The target is the diguanylate cyclase from Prevotella (the sequence may be one domain of it).

Target sequence: MDPQKITKAVSLQKTITELSIFKERLTEHVFSLERRMLNEVKESSYEEETKKVLSLLIHKHLENMEEDLYFEILKYKNFLYGL

Starting binder, an 80-residue minibinder: DELEAIAKFLIYYFIEFFDEFLEELDGKDRHVERAGDDHGFEFPEEARDVIRRFFRRQLKKFRFFFIKRFRRSRRRRRRR

This is the structural model for those sequences.
């Protein structure tokens, strides 16, 4: 492997490692964020059906956010492996 | 109306969460703002820049999905 490919691979690995640490930290805090958002909905004066819709939207979007980050990291892993 | 107001409040929580997270990451390691080690590498950005871009996309999705969904439902509702 030539020196430029080695340098590129090391840089990609560092980025992947940092993103993976970020993902673990995000996962820990998303649970807290979701609970705070759901509590705000629970304490609102809205109808129960509206509260259910809001709660589902909150959960769905936070779940999608974590999934999106997983695929973002996978994109960089694929770049590394294609070297 | 009231549904749209609470959705905006939830978006505010989301923004504060991201701002706190980005601030934590920026304070952790700032000597890497000019990553010259990536010379000749086509990988677009450092991990922090990737994270910032990711959050901006998520905020955009969160804002538009919550606001548009409720505004569209209200606009298209038939008055009976």
């Amino acid at each position: 492997m030539d020196p430029q490919k080695i340098t590129k691979a090391v840089s990609l690995q560092k980025t992947i490692t940092e993103l993976s640490i970020f993902k673990e930290r995000l996962t820990e805090h998303v649970f807290s964020l979701e609970r705070r958002m759901l509590n705000e909905v629970k304490e609102s004066s809205y109808e129960e059906e509206t509260k259910k819709v809001l709660s589902l939207l909150i959960h769905k979007h936070l779940e999608n956010m974590e999934e999106d980050l997983y695929f973002e990291i996978l994109k960089y892993k694929n770049f590394l492996y294609g070297l | 109306d009231e549904l749209e107001a609470i959705a905006k409040f939830l978006i505010y929580y989301f923004i504060e969460f991201f701002d706190e997270f980005l601030e934590e990451l920026d304070g952790k390691d700032r000597h890497v703002e000019r990553a010259g080690d990536d010379h000749g590498f086509e990988f677009p950005e450092e991990a922090r820049d990737v994270i910032r871009r990711f959050f901006r996309r998520q905020l955009k999705k969160f804002r538009f999905f919550f606001i548009k969904r409720f505004r569209r439902s209200r606009r298209r509702r038939r008055r009976r």

Every structure and every verdict on binding below was computed by structure prediction; none was measured.

## Step 1: F17Y and F43Y

In silico, F17Y together with F43Y should lower affinity for the target, so the starting design remained the parent. Phe17, on the binder's first helix, had packed against the target's Leu26, His29 and Leu33. Phe43, in the loop between the helices, had no lasting contact with the target. The double variant gave no reliable predicted complex, so its new contacts cannot be read. One plausible reason is that Tyr17 brought a polar hydroxyl into a largely greasy pocket, but the two substitutions were never separated.

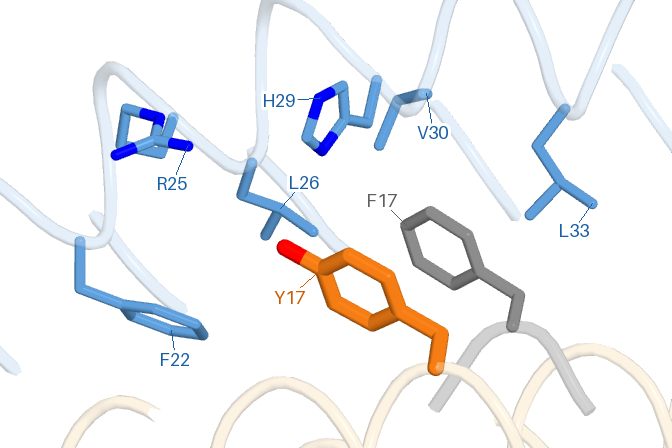
F17Y laid onto the earlier design's pose, with the old side chain in gray, the new one in orange and the target's Phe22, Arg25, Leu26, His29, Val30 and Leu33 in blue. These views use one predicted model apiece and draw its polar contacts as dashes; the text goes by what most predictions agree on, which may be fewer bonds.

## Step 2: A47L and F70W

Benchmarked against the parent, the variant carrying A47L and F70W was predicted to rank lower for binding, and it was not carried forward. Both positions are on the binder's second helix. Ala47 had sat against the target's Thr15, Glu18 and Leu19, while Phe70 had packed on Val53, Leu54 and Leu57. Again the prediction settled on no trustworthy complex. Both new side chains are bigger than the ones they replaced, so crowding is a reasonable suspicion, though the pair does not show which position was at fault.

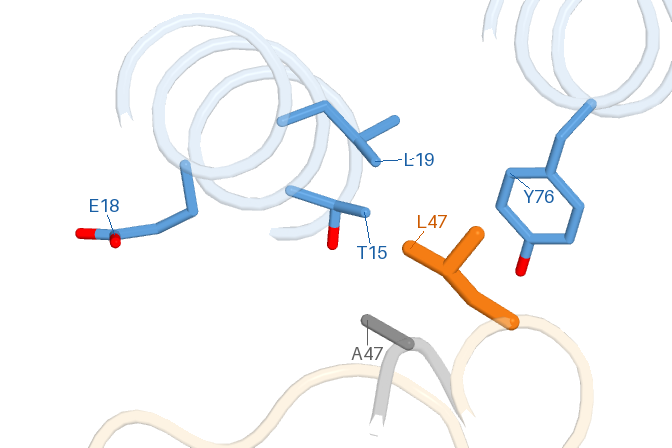
A47L beside the target's Thr15, Glu18, Leu19 and Tyr76.

## Step 3: L3Y and F21L

My guess, from the computed ranking, is that L3Y with F21L strengthens binding, and this variant became the new parent. Both residues are on the first helix. At position 3 the backbone hydrogen bond to the target's Tyr46 was kept. The leucine side chain had packed on Thr50 and Leu54; the tyrosine packed on Tyr46 and Leu54. At position 21, the smaller leucine held on to the target's Phe22, Arg25 and Leu26 but gave up His29. Elsewhere, the binder's Tyr13 gained contact with the target's Met37. The aromatic contact between Tyr3 and Tyr46 may have helped, but the gain belongs to the pair as tested.

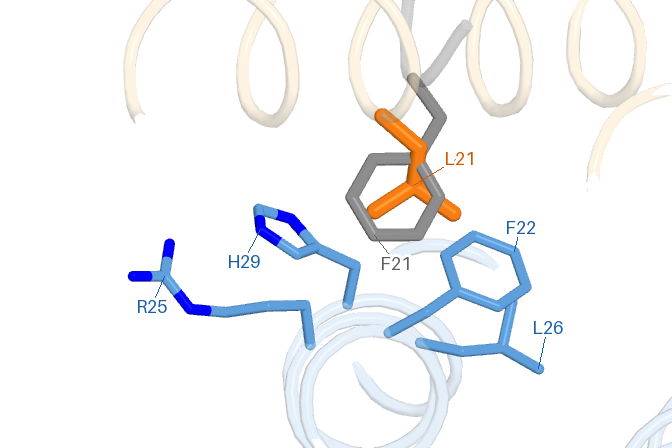
F21L beside the target's Phe22, Arg25, Leu26 and His29.

## Step 4: Y13M

Y13M appears, by prediction, to improve binding to the target, and it was carried forward into the parent. Tyr13, on the first helix, had packed on the target's Arg36, Met37 and Glu40 and hydrogen-bonded to Glu40. Met13 kept only Arg36 and Met37. The binder's Glu24 also lost its salt bridge with the target's Arg25. The design therefore ranked better despite fewer polar contacts. A likely reason is that methionine, flexible and nonpolar, suits the neighboring Met37 better than a tyrosine does.

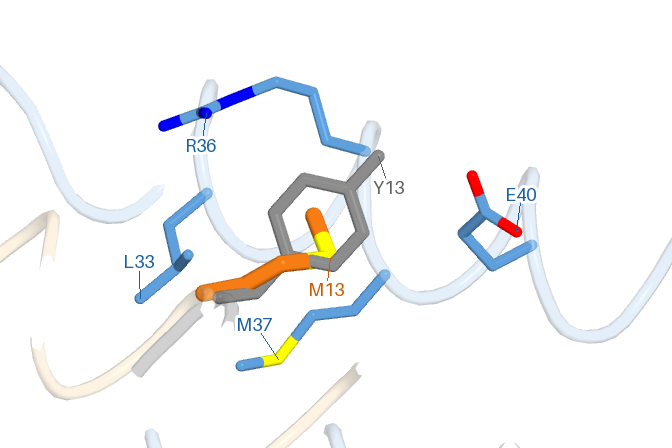
Y13M beside the target's Leu33, Arg36, Met37 and Glu40.

## Step 5: F9A and K61N

Predicted binding was evaluated for F9A with K61N, which neither helped nor hurt to any clear degree, so the parent stayed as it was. Phe9, on the first helix, had touched only the target's Glu40, and the much smaller Ala9 still did. Lys61, on the second helix, had formed a salt bridge with the target's Asp68; Asn61 lost it and made only a marginal contact with His61. Meanwhile the binder's Met13 reached Glu40 and its Glu24 regained the salt bridge with Arg25. That recovered charge pair may have offset the lost one.

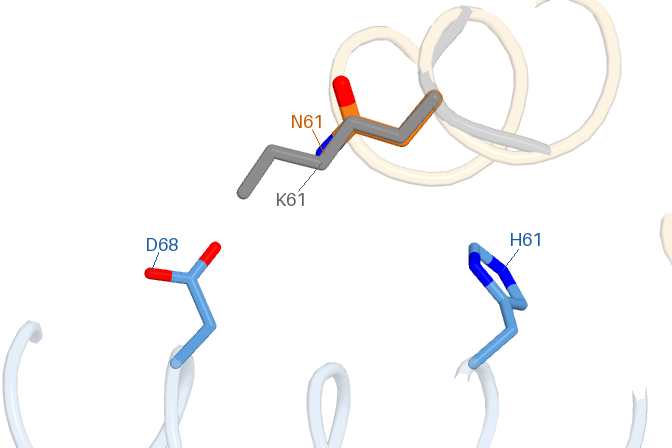
K61N beside the target's His61 and Asp68.

## Step 6: F14E and S73E

As a result of F14E and S73E, predicted affinity increases, and the variant became the parent. Phe14, on the first helix, had packed on the target's Met37, Leu62 and Met65. Glu14 left those behind and instead packed on His61 and hydrogen-bonded to it. Position 73, late in the second helix, had no steady target contact before or after. Around them, the binder's Tyr3 regained Thr50, Ile6 gained Leu54 and Phe55 gained Phe22, while Phe18 lost Phe22. An acidic side chain is a natural partner for a histidine, which may explain the gain, although S73E was not tested apart from it.

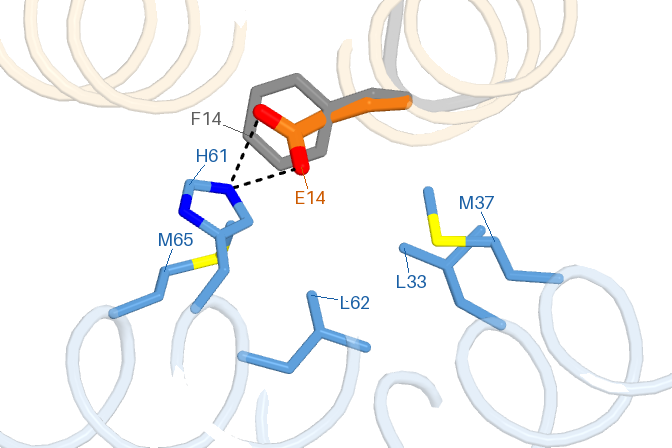
F14E beside the target's Leu33, Met37, His61, Leu62 and Met65.

## Step 7: F41I

In silico, F41I should not noticeably alter affinity for the target, and the parent was kept. Phe41 lies in the binder's loop and had no steady contact with the target; neither did Ile41. Exchanging one hydrophobic side chain for another away from the interface would be expected to matter little.

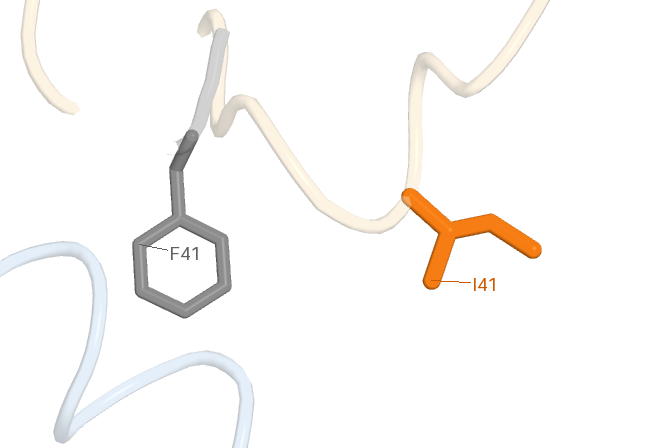
F41I, with the old binder laid onto the new pose and no target residue close enough to be drawn.

## Step 8: F9I

Benchmarked against the parent, the F9I variant was predicted to rank about equally for binding, and the parent was unchanged. As with alanine in step 5, the new residue kept the one contact this position had, with the target's Glu40. The binder's Ile6 also came to touch Glu40. An acidic residue offers little to a purely hydrophobic side chain, which may be why the size of the residue at position 9 made so little difference.

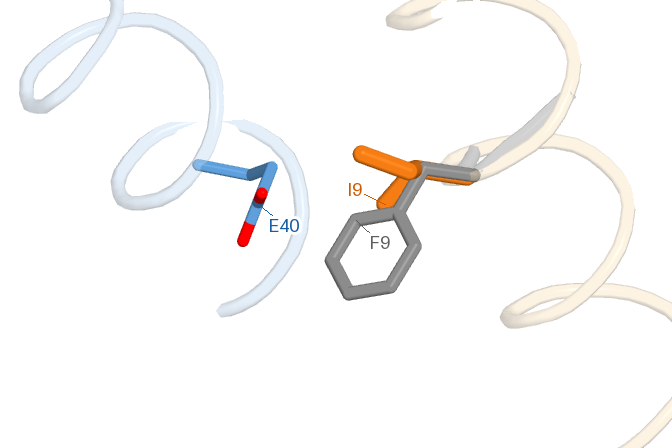
F9I beside the target's Glu40.

## Step 9: Q58H

My guess, going by the prediction, is that Q58H weakens binding, and by a large margin; the parent was retained. Gln58, on the second helix, had packed on the target's Met65 and hydrogen-bonded to Asp68. His58 kept both interactions and added packing on His61 and Asp68. The one listed loss was at the binder's Glu46, whose hydrogen bond to the target's Ser11 disappeared. Such a small change in contacts does not account for so large a drop.

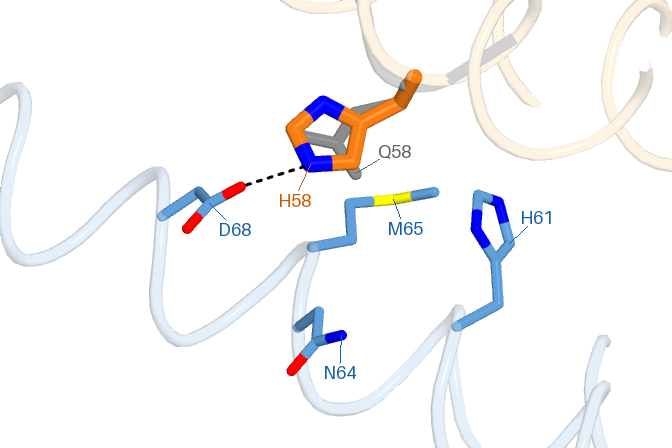
Q58H beside the target's His61, Asn64, Met65 and Asp68.

## Step 10: Q58H and F65D

Q58H combined with F65D appears, by prediction, to impair binding to the target severely, and the parent stood. His58 again packed on the target's Met65 and Asp68 and kept the hydrogen bond to Asp68. Phe65, also on the second helix, had packed on Leu57, and Asp65 still touched it. The Glu46 hydrogen bond to Ser11 was lost once more. A charged aspartate is a poor match for a leucine, but Q58H alone had already fared very badly, so any harm from F65D cannot be separated out.

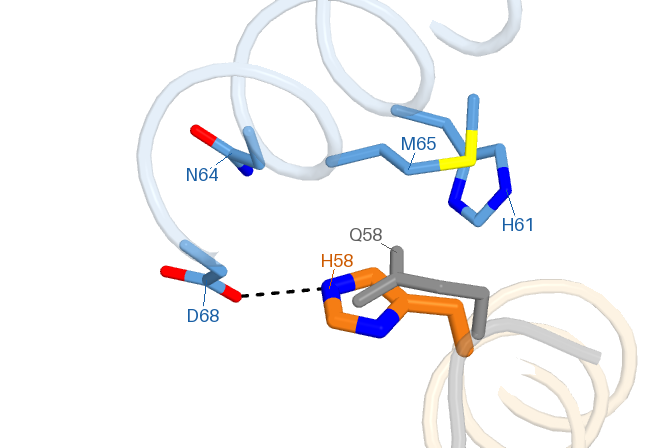
Q58H, from the variant that also carried F65D, beside the target's His61, Asn64, Met65 and Asp68.

## Step 11: F9T and K28I

Predicted binding was evaluated for F9T with K28I, which hurt it badly, and the parent remained in place. Thr9 still touched the target's Glu40, as every residue tried there had. Lys28, near the end of the first helix, had made no steady contact, whereas Ile28 packed on the target's Glu18, Leu19 and Phe22, and the whole binder shifted. The binder's Glu16 gained a salt bridge with Arg36, Phe17 reached Met65 and Glu24 reached Phe22. In exchange, Leu21 lost Arg25, Glu46 lost Ser11 and Val50 lost Leu19. The new hydrophobic contact at position 28 may have pulled the binder out of a better arrangement.

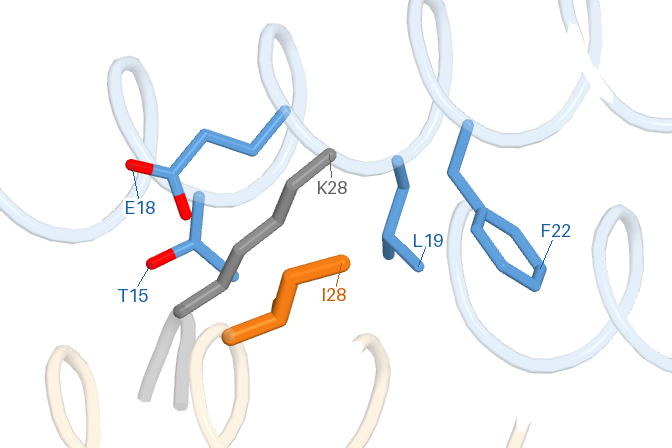
K28I, with the old binder laid onto the new pose, beside the target's Thr15, Glu18, Leu19 and Phe22.

## Step 12: K28I and D37N

As a result of K28I and D37N, predicted affinity decreases sharply, and the parent was not replaced. Position 37 is in the loop and had no steady target contact as either aspartate or asparagine. Ile28 packed on the target's Glu18 and Leu19, and the pose moved much as in step 11, with the same three losses at the binder's Leu21, Glu46 and Val50. K28I is the substitution the two steps share, which makes it the likelier culprit, though it was never tried alone.

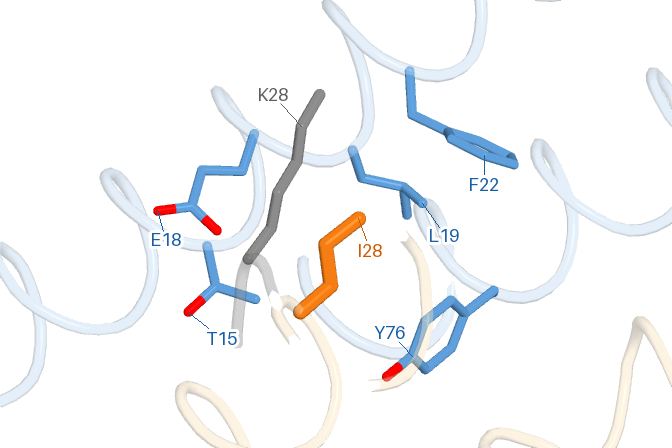
K28I, with the old binder laid onto the new pose, beside the target's Thr15, Glu18, Leu19, Phe22 and Tyr76.

## Step 13: I6F and Q58H

In silico, I6F with Q58H should lower affinity for the target, and the parent was kept. Ile6, on the first helix, had packed on the target's Tyr46 and Leu54. The larger Phe6 kept both and added Glu40 and Val41, while the binder's Tyr3 lost Thr50. His58 kept its packing on Met65 and its hydrogen bond to Asp68, and also packed on Asp68. The drop was less severe than for Q58H alone, so Phe6 may be tolerable or even mildly useful, but it was not tested without His58.

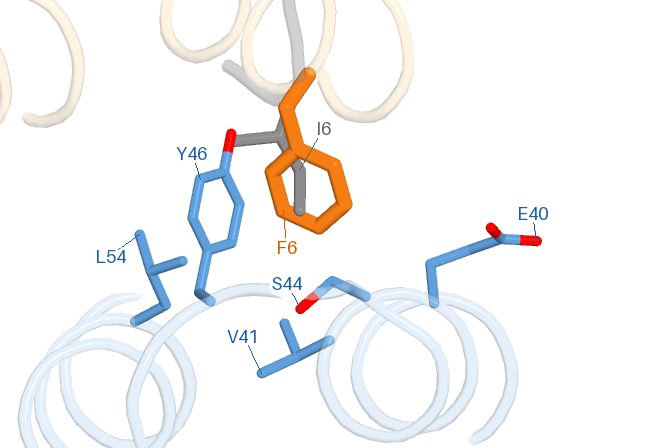
I6F beside the target's Glu40, Val41, Ser44, Tyr46 and Leu54.

## Step 14: F55I and K61V

Benchmarked against the parent, the variant with F55I and K61V was predicted to rank about equally for binding, so nothing was carried forward. Both positions are on the second helix. Ile55 kept the contact with the target's Phe22 that Phe55 had made. Val61 could not keep the lysine's salt bridge with Asp68 and only grazed His61. Elsewhere, the binder's Glu14 gained Met65, Phe18 gained Phe22 and Phe54 gained Leu26, while Leu25 lost Phe22. These small gains may have covered the loss of the charge pair.

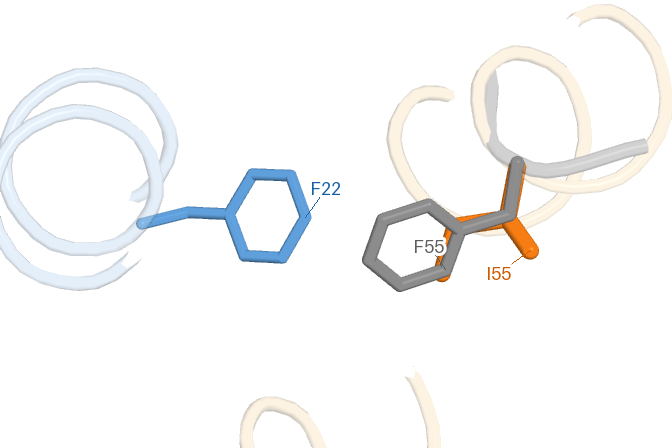
F55I beside the target's Phe22.

## Step 15: F54L

My guess, from the computed ranking, is that F54L weakens binding a great deal, and the parent stayed. Phe54, on the second helix, had packed on the target's Phe22, Met65, Asp68 and Leu69. Leu54 kept only Asp68 and Leu69, and the binder's Glu46 lost its hydrogen bond to Ser11. Leucine is smaller and not aromatic, so it probably fills the space beside Phe22 and Met65 less well.

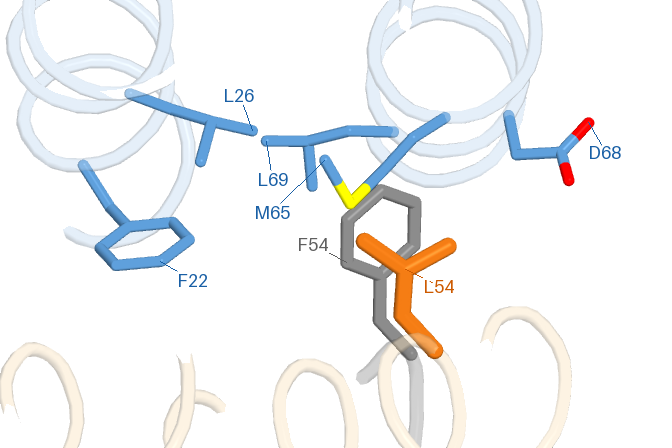
F54L beside the target's Phe22, Leu26, Met65, Asp68 and Leu69.

## Step 16: E4W and F62Y

E4W with F62Y appears, by prediction, to impair binding to the target severely, and the parent was left unchanged. Glu4, on the first helix, had no steady target contact. Phe62, on the second, had packed on the target's Met37, Leu57 and His61. No dependable complex was predicted for the variant, so its contacts cannot explain the result. The added hydroxyl at position 62 and the bulky, uncharged tryptophan at position 4 are both possible causes.

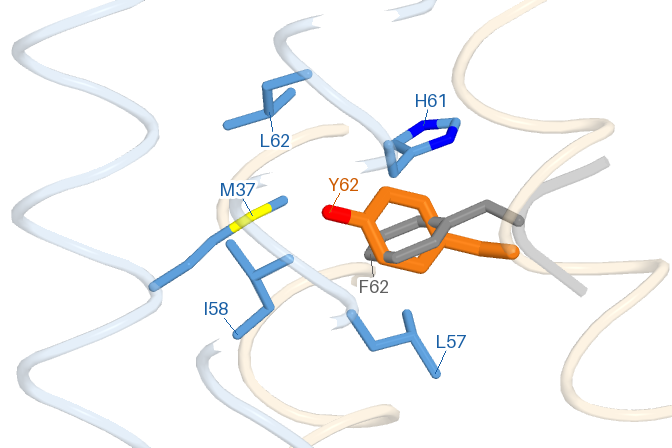
F62Y laid onto the earlier design's pose, beside the target's Met37, Leu57, Ile58, His61 and Leu62.

## The resulting design

The best design overall was the parent from step 6, which carries L3Y, Y13M, F14E, F21L and S73E. It was predicted to bind far better than the starting design.

Final binder: DEYEAIAKFLIYMEIEFFDELLEELDGKDRHVERAGDDHGFEFPEEARDVIRRFFRRQLKKFRFFFIKRFRRERRRRRRR

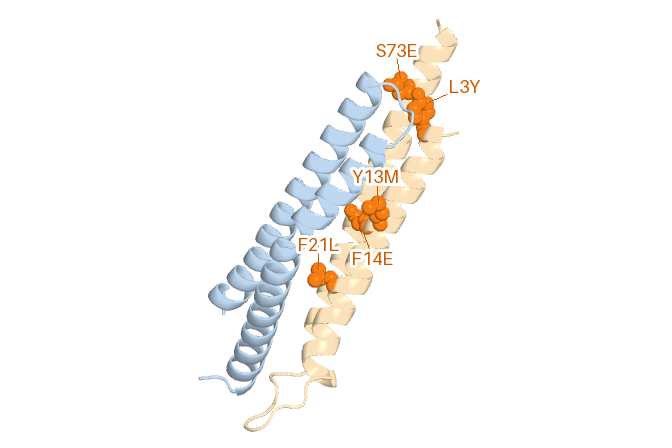
The whole final complex, with the target in pale blue, the binder in pale orange and the side chains that differ from the start as orange spheres.

## What this target wants from a binder

The predictions favor two helices that lay hydrophobic side chains along the target's own helices, with a few well-placed polar residues. Position 54 has the clearest case for an aromatic: phenylalanine reaches the target's Phe22 and Met65, and leucine alone cost a great deal. Phenylalanine is also the safer choice at 17 and 62, where tyrosine appeared only in losing pairs. Position 13 favors methionine over tyrosine beside the target's Met37.

Polar side chains need a matching partner. Glutamate at 14, facing His61, came with a gain, as did tyrosine at 3 and leucine at 21, though each arrived with another substitution. Glutamine at 58 should stay: histidine lost every time, including alone, for reasons the contacts do not show. The salt bridge from Lys61 to Asp68 looks dispensable, since both variants without it held level, each alongside a second change.

Position 9 accepted alanine or isoleucine without clear cost, and the loop residue at 41 accepted isoleucine. The main things to avoid are a hydrophobic residue at 28, which accompanied a shifted pose and a large loss both times, and, more tentatively, extra bulk at 47 or 70.